A tyrosine lies at the centre of the site studied here, on an acyl-CoA-binding protein from Sordariomycetes. On one side of it are two phenylalanines, and around it are lysine, arginine and several acidic side chains. Variants of an 88-residue minibinder were compared at this site. Every structure was a prediction and every binding outcome was inferred from those predictions, with nothing measured.

Target sequence: MATQSDAFKTAVEDSKKLTKKPSDDQLLKLYALYKVGLGEDFSAASAPGAFDFKGKYKYRAWKEVVEEGISAETAQERYVALVEELKAELGYDATKEPEAVGK

Starting binder sequence: SREEYERALQAALEKIDRVSKQYAKVKNEKELEAAKEIVVDLHIDERFRMLKLFPEYSEEIKAAFDKAQKQIIALWEKYAKKIEERNQ

This is the structural model for those sequences.
């Protein structure tokens, strides 16, 4: 597991307080950058089952970021940038109770 | 361009449909599971390829591939029932 920057930790919390829900593709980008930003080992991950389309989309999104070869630090920076874009596009309410993103 | 997008989308969906129908004609559960994996992986690969080529059409791509996903599932449920009936 990689050390998480303060900015990354803040962005993770902010992503749960968006006023509008991100699209499925936006959630996949967040998921993939989060997994790489944490330093999770993709080679140890189990491939999802045949008709688990949601799992297959997540697995493929994660794989593509891994194949870019970026560091966990870079993935964290990209995650932060993406959350800032989403806050501007979808709205953000710091007083909102966090939602279970990706669950 | 719009024309390039429409041609690429049609080609991807036709490829998925053709492969789905070819591999749906399986005789047992082992072949069914293998065919499902091939077809689903093709579907995922094509959607990601289309999103990379035509990011400006992401909502149309999502709608088209969601529809294709439902068709794949329905087709495989049909053939799974035929296998169960034959094994009884």
């Amino acid at each position: 597991m990689a050390t998480q920057s303060d900015a990354f930790k803040t962005a993770v919390e902010d992503s749960k307080k968006l006023t509008k829900k991100p699209s499925d593709d936006q959630l996949l980008k967040l998921y993939a950058l989060y997994k790489v930003g944490l330093g999770e080992d993709f080679s140890a991950a189990s491939a999802p089952g045949a008709f688990d389309f949601k799992g297959k989309y997540k697995y493929r999104a994660w794989k593509e970021v891994v194949e870019e070869g970026i560091s966990a630090e870079t993935a964290q920076e990209r995650y932060v940038a993406l959350v800032e874009e989403l806050k501007a596009e979808l709205g953000y309410d710091a007083t909102k109770e966090p939602e279970a993103v990706g669950k | 361009s719009r024309e390039e997008y429409e041609r690429a989308l049609q080609a991807a969906l036709e490829k998925i449909d053709r492969v789905s129908k070819q591999y749906a004609k399986v005789k047992n559960e082992k072949e069914l599971e293998a065919a499902k994996e091939i077809v689903v992986d093709l579907h995922i690969d094509e959607r990601f390829r289309m999103l990379k080529l035509f990011p400006e059409y992401s909502e149309e791509i999502k709608a088209a591939f969601d529809k294709a996903q439902k068709q794949i599932i329905a087709l495989w449920e049909k053939y799974a029932k035929k296998i169960e009936e034959r094994n009884q």

In the starting model, binder helix 2 ran from the target's loop residue Phe51, past its Phe53, Lys56 and central Tyr57, to its Arg60 and Glu64. Binder helix 3 added contacts with target Asp24, Phe51 and Phe53. Each trial was made from, and compared with, the best design up to that point, here called the template.

## Trial 1: I44D

Ile44, in binder helix 2, packed against target Lys56, Tyr57 and Arg60. With aspartate in its place, predicted affinity was far lower. The variant could not be placed reliably on the target, but the result suggested that this position needed nonpolar contact despite the positive charges nearby.

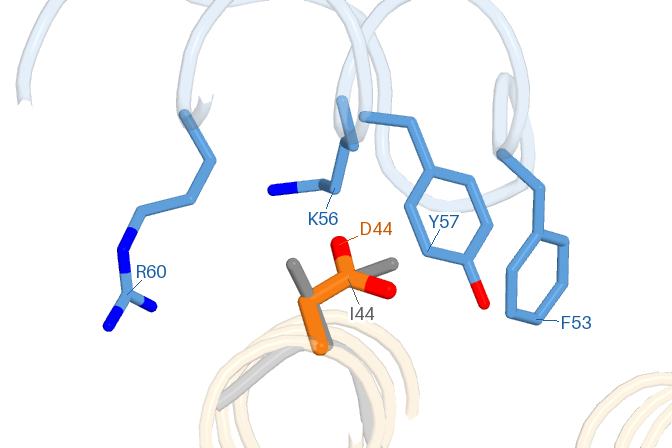
I44D laid onto the template's pose, with the old side chain in gray, the new one in orange, and target Phe53, Lys56, Tyr57 and Arg60 in blue. Only one of the repeated predictions is pictured each time, with dashes for its possible hydrogen bonds; the text goes by what most predictions agree on, which may be fewer bonds.

## Trial 2: V40E

One turn earlier in the helix, Val40 rested on target Phe51, Phe53 and Lys56. Changing it to glutamate weakened the modelled interaction. No dependable binding geometry emerged; a long, charged side chain probably fitted poorly beside the aromatic rings.

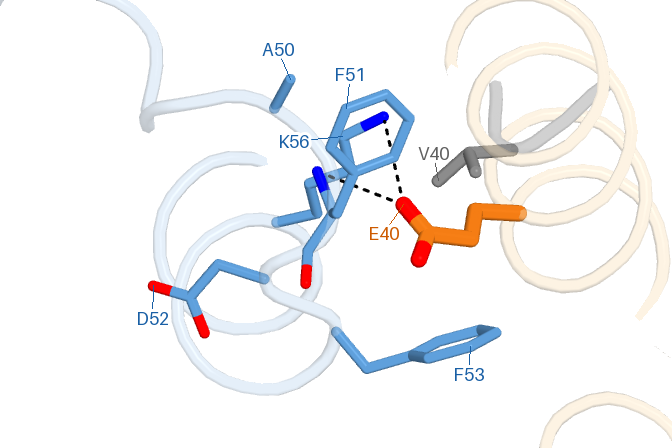
V40E with target Ala50, Phe51, Asp52, Phe53 and Lys56.

## Trial 3: F48H

Histidine replaced Phe48 of helix 2, whose ring lay across target Tyr57, Arg60, Ala61 and Glu64. Predicted affinity fell. The arrangement of the complex was uncertain, although a smaller, more polar ring would plausibly cover this surface less well.

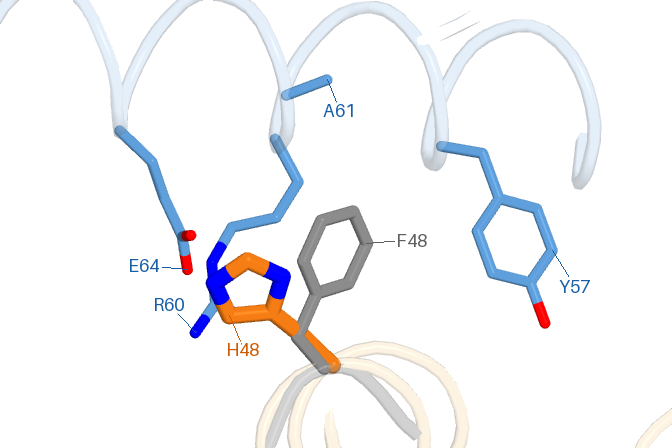
F48H laid onto the template's pose, with target Tyr57, Arg60, Ala61 and Glu64.

## Trial 4: I44V

Binder Ile44, in contact with target Lys56, Tyr57 and Arg60, was shortened to valine. The modelled interaction became stronger, and I44V entered the template. Val44 still touched Tyr57 and Arg60, while binder Glu37 and Val40 now reached target Ala50 and binder Arg47 lost its hydrogen bond to Tyr57. A smaller side chain that remained nonpolar may have let the helix settle closer to the target loop.

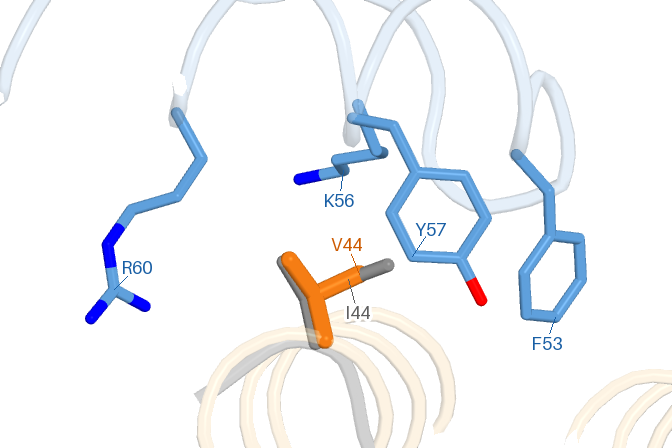
I44V among target Phe53, Lys56, Tyr57 and Arg60.

## Trial 5: K36Q

Lys36, early in helix 2, lay against target Ala50 and Phe51. Substituting glutamine lowered predicted affinity. The binder adopted a different pose, in which Gln36 touched and hydrogen-bonded to target Lys56 and Ala50, the latter through its backbone. These bonds apparently did not make up for the shift or for the lost contact with Phe51.

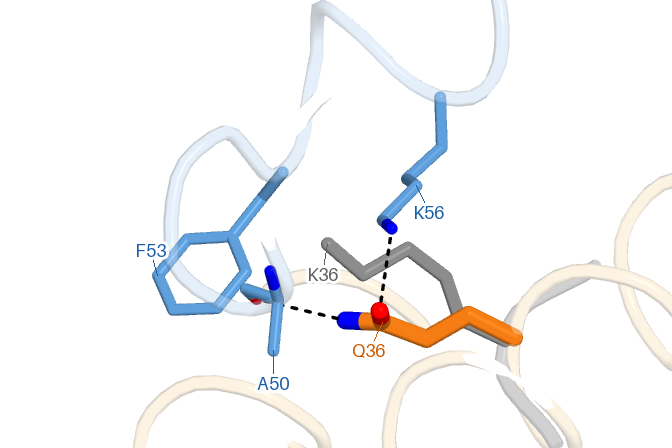
K36Q with the template laid onto the new pose, showing target Ala50, Phe53 and Lys56.

## Trial 6: V40S

Serine replaced binder Val40, which by then touched target Ala50, Phe51, Phe53 and Lys56. Predicted affinity was higher, and the mutation was carried forward. Ser40 stayed against both phenylalanines and Lys56, and formed hydrogen bonds to Lys56 and the Ala50 backbone. Its small hydroxyl probably satisfied polar groups that valine could not, without the length and charge of glutamate.

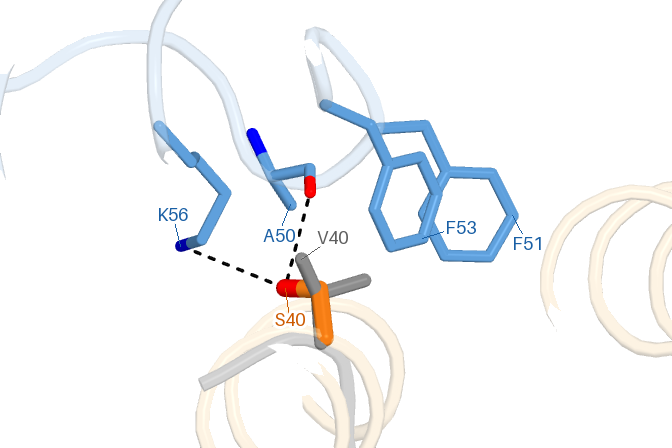
V40S beside target Ala50, Phe51, Phe53 and Lys56.

## Trial 7: K36Q

In the template containing Ser40, Lys36 still contacted target Ala50 and Phe51 and was again changed to glutamine. The modelled interaction weakened. This time Gln36 kept the same partners, so the contacts did not explain the difference.

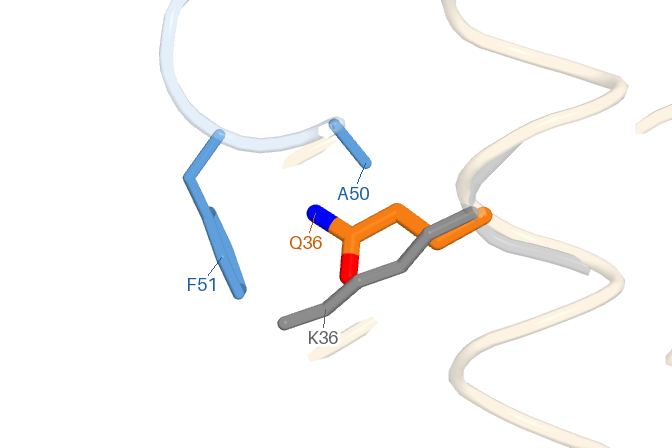
K36Q beside target Ala50 and Phe51.

## Trial 8: H43L

His43 of helix 2 touched target Phe53 and Tyr57 and hydrogen-bonded to the latter. Leucine left predicted affinity essentially unchanged, and the template kept histidine. Leu43 contacted only Phe53, but binder Ser40 gained contact with target Ala50, and binder Gln69 with Tyr57. These gains may have offset the loss.

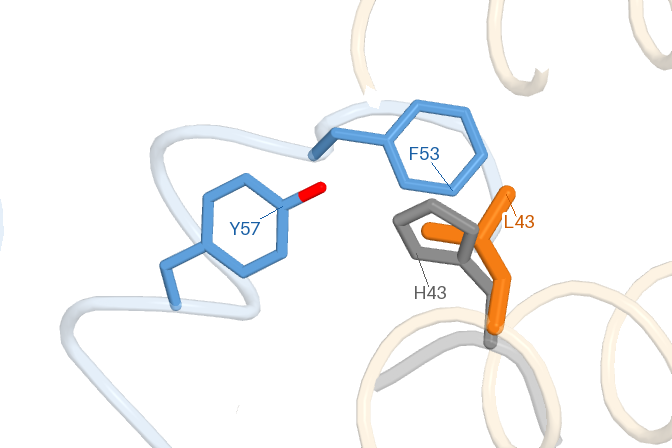
H43L with target Phe53 and Tyr57.

## Trial 9: K52Y

Lys52, late in helix 2, formed a salt bridge with target Glu64. When it became tyrosine, the modelled interaction was about as strong as before, and the mutation was not retained. Tyr52 found no consistent partner, and binder Phe48 lost contact with Glu64. The salt bridge therefore seemed to contribute little, as is common for exposed ion pairs.

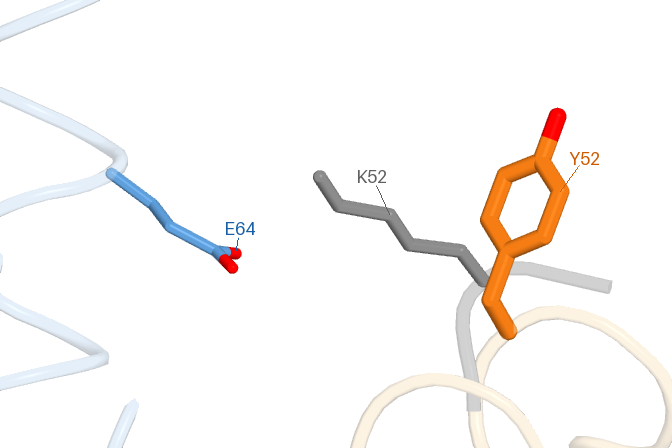
K52Y and target Glu64.

## Trial 10: F48R

Arginine was substituted for binder Phe48, which covered target Tyr57, Arg60, Ala61 and Glu64. Predicted affinity dropped sharply. Arg48 touched only Glu64, forming a salt bridge, while binder Glu37 lost contact with target Ala50 and binder His43 no longer packed against Tyr57. An ion pair appeared to be a poor exchange for the ring's broad coverage.

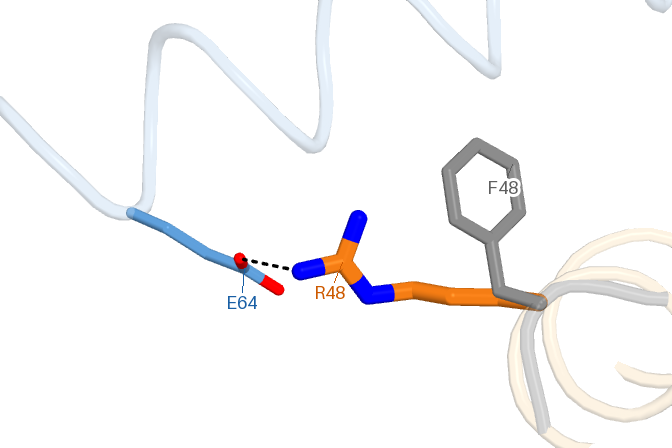
F48R with the template laid onto the new pose, showing target Glu64.

## Trial 11: R47Y

In the template, Arg47 of helix 2 made a salt bridge with target Asp25 and both touched and hydrogen-bonded to target Tyr57. Tyrosine at this position strengthened the modelled interaction, so R47Y joined I44V and V40S. Tyr47 lay against Tyr57 without either polar interaction. Binder Ser40 packed against target Ala50 instead of the phenylalanines, and binder Phe48 lost contact with target Glu64. An aromatic ring may have suited Tyr57 better than a flexible arginine did, though the contacts alone did not account for the gain.

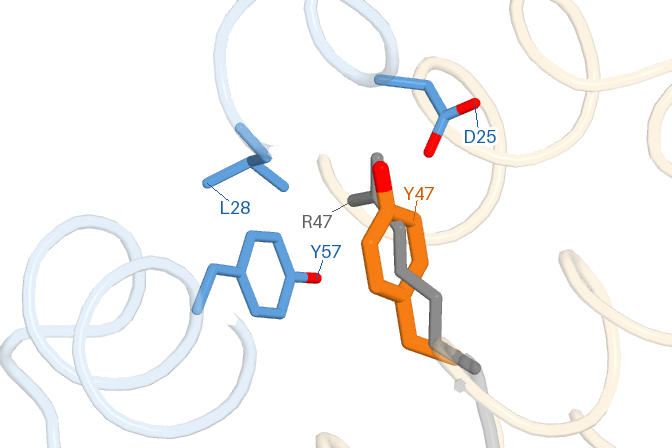
R47Y with target Asp25, Leu28 and Tyr57.

## Trial 12: K36I

Binder Lys36, resting on target Ala50 and Phe51, was exchanged for isoleucine. The result was a much lower predicted affinity. Ile36 touched the same residues, but target Tyr57 lost its packing with binder His43 and a hydrogen bond with binder Gln69, and binder Ser40 traded packing against target Ala50 for Phe53. The branched side chain may have disturbed the seating of the helix.

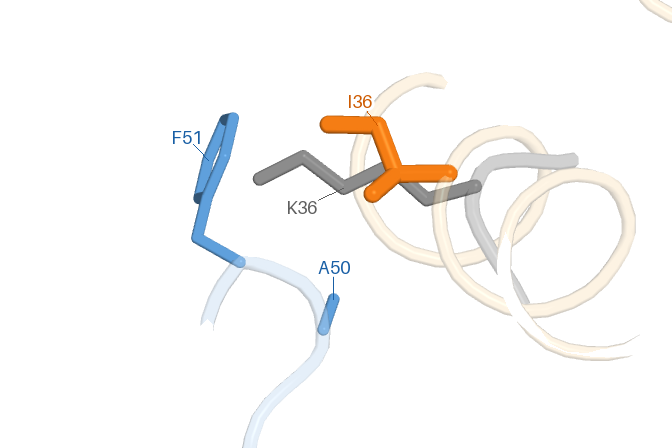
K36I next to target Ala50 and Phe51.

## Trial 13: K36F

The same lysine, against target Ala50 and Phe51, was changed to phenylalanine. The modelled interaction became far weaker. Phe36 kept these contacts and reached target Phe53, and new contacts appeared elsewhere, including a hydrogen bond from binder Tyr47 to target Asp25. Target Lys56, however, lost its salt bridge with binder Glu37 and its hydrogen bond with binder Ser40. Those polar losses probably outweighed the added packing.

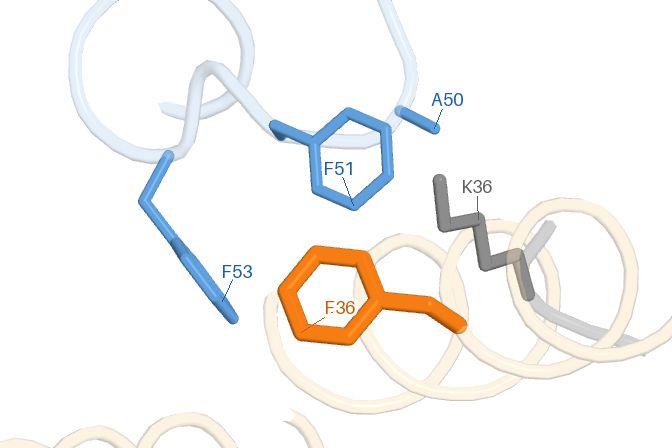
K36F with target Ala50, Phe51 and Phe53.

## Trial 14: S40V

Binder Ser40, hydrogen-bonded to target Lys56 and the Ala50 backbone, was returned to valine. Predicted affinity fell steeply. Val40 touched target Ala50, Phe51, Phe53 and Lys56 but could not form serine's hydrogen bonds. Binder Val44 also lost contact with Lys56, and binder Gln69 its bond to target Tyr57. As in trial 6, hydrogen bonding seemed to matter more here than nonpolar surface.

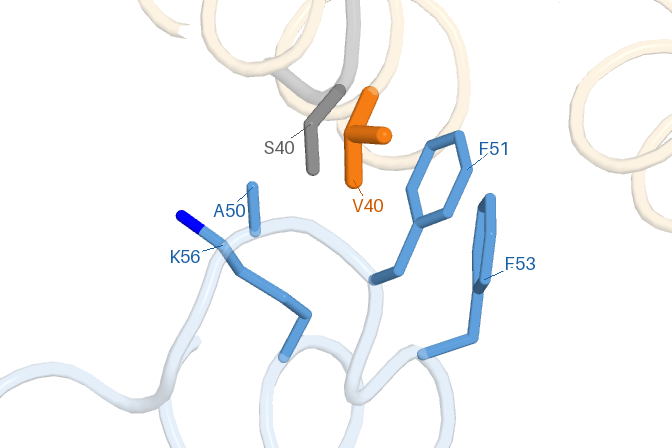
S40V among target Ala50, Phe51, Phe53 and Lys56.

## Trial 15: F48P

Proline took the place of binder Phe48, which now spanned target Tyr57, Arg60 and Ala61. This greatly weakened the modelled interaction. Pro48 reached only Tyr57, and although new polar contacts formed elsewhere, binder His43, Lys52 and Gln69 all lost interactions. Besides removing the ring, proline probably strained the helix, since it lacks a backbone amide hydrogen.

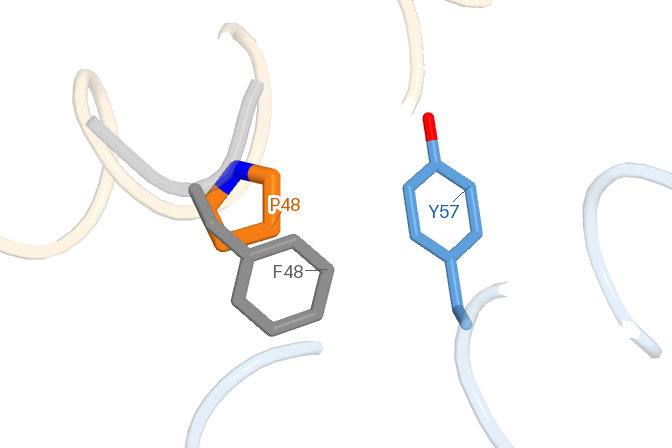
F48P with the template laid onto the new pose, showing target Tyr57.

## Trial 16: F48M

Binder Phe48, with the same contacts to target Tyr57, Arg60 and Ala61, was mutated to methionine. Predicted affinity was lower. Met48 touched only Ala61, and binder Asp41 gained a salt bridge with Arg60. A flexible nonpolar chain seemed to replace the flat ring only in part.

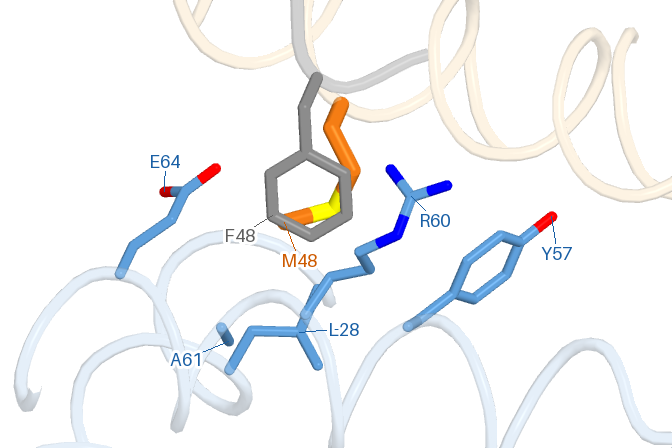
F48M with target Leu28, Tyr57, Arg60, Ala61 and Glu64.

## Trial 17: F48Q

Glutamine was placed where binder Phe48 had met target Tyr57, Arg60 and Ala61. A much weaker modelled interaction followed. Gln48 touched and hydrogen-bonded to Arg60, which also paired with binder Asp41, but neither Gln48 nor binder His43 packed against Tyr57. As with arginine, polar bonding apparently could not replace the lost packing.

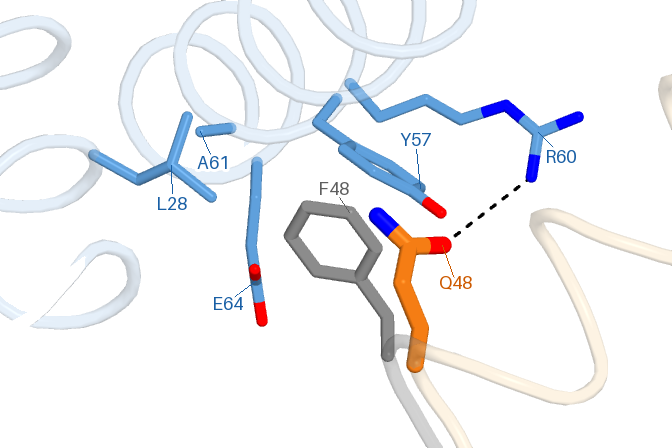
F48Q beside target Leu28, Tyr57, Arg60, Ala61 and Glu64.

## Trial 18: Q69L

Gln69, in binder helix 3, lay against target Phe53 and hydrogen-bonded to target Tyr57. With leucine there, predicted affinity was far lower. The complex was too uncertain for new contacts to be assigned, but leucine's inability to hydrogen-bond to Tyr57 was a plausible cause.

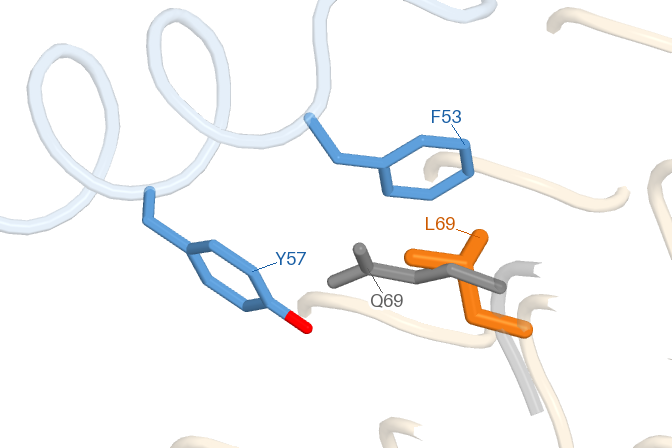
Q69L with target Phe53 and Tyr57.

## The resulting design

The best design overall was V40S+I44V+R47Y. Its predicted affinity was far higher than that of the starting binder, and its interface was modelled with confidence.

Final binder sequence: SREEYERALQAALEKIDRVSKQYAKVKNEKELEAAKEIVSDLHVDEYFRMLKLFPEYSEEIKAAFDKAQKQIIALWEKYAKKIEERNQ

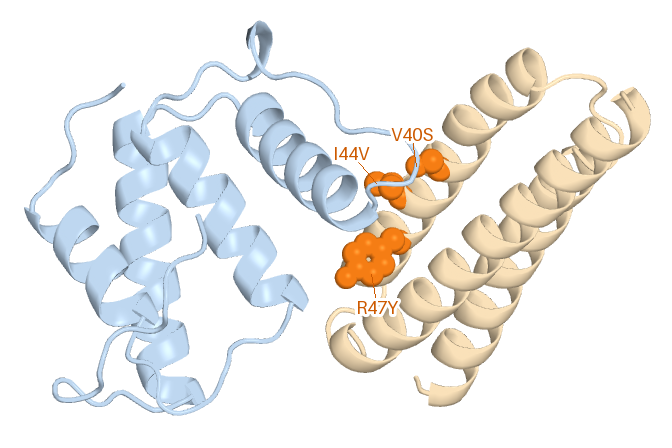
The whole final complex, with the target in pale blue, the binder in pale orange, and the side chains of V40S+I44V+R47Y as orange spheres.

Around target Tyr57, the predictions favored nonpolar and aromatic packing from the binder: a compact valine at position 44, tyrosine at 47 and phenylalanine at 48, where every replacement tried lowered predicted affinity. Beside the target loop they favored lysine at binder position 36 and a small hydroxyl at 40, able to bond with target Lys56 and the Ala50 backbone. At binder position 69 they preferred glutamine, which hydrogen-bonded to Tyr57, over leucine. Positions 43 and 52 each tolerated the substitution tested.

Binder Glu37, Asp41, Asp45 and Lys62 supplied salt bridges, and Ile72, Ile73 and Trp76 covered the target's phenylalanines, although none of these was varied. The predictions argued against acidic side chains at binder positions 40 and 44, bulky nonpolar ones at 36, and polar residues or proline at 48. Overall, they favored a binder that kept target Tyr57 well packed and gave target Lys56 polar partners.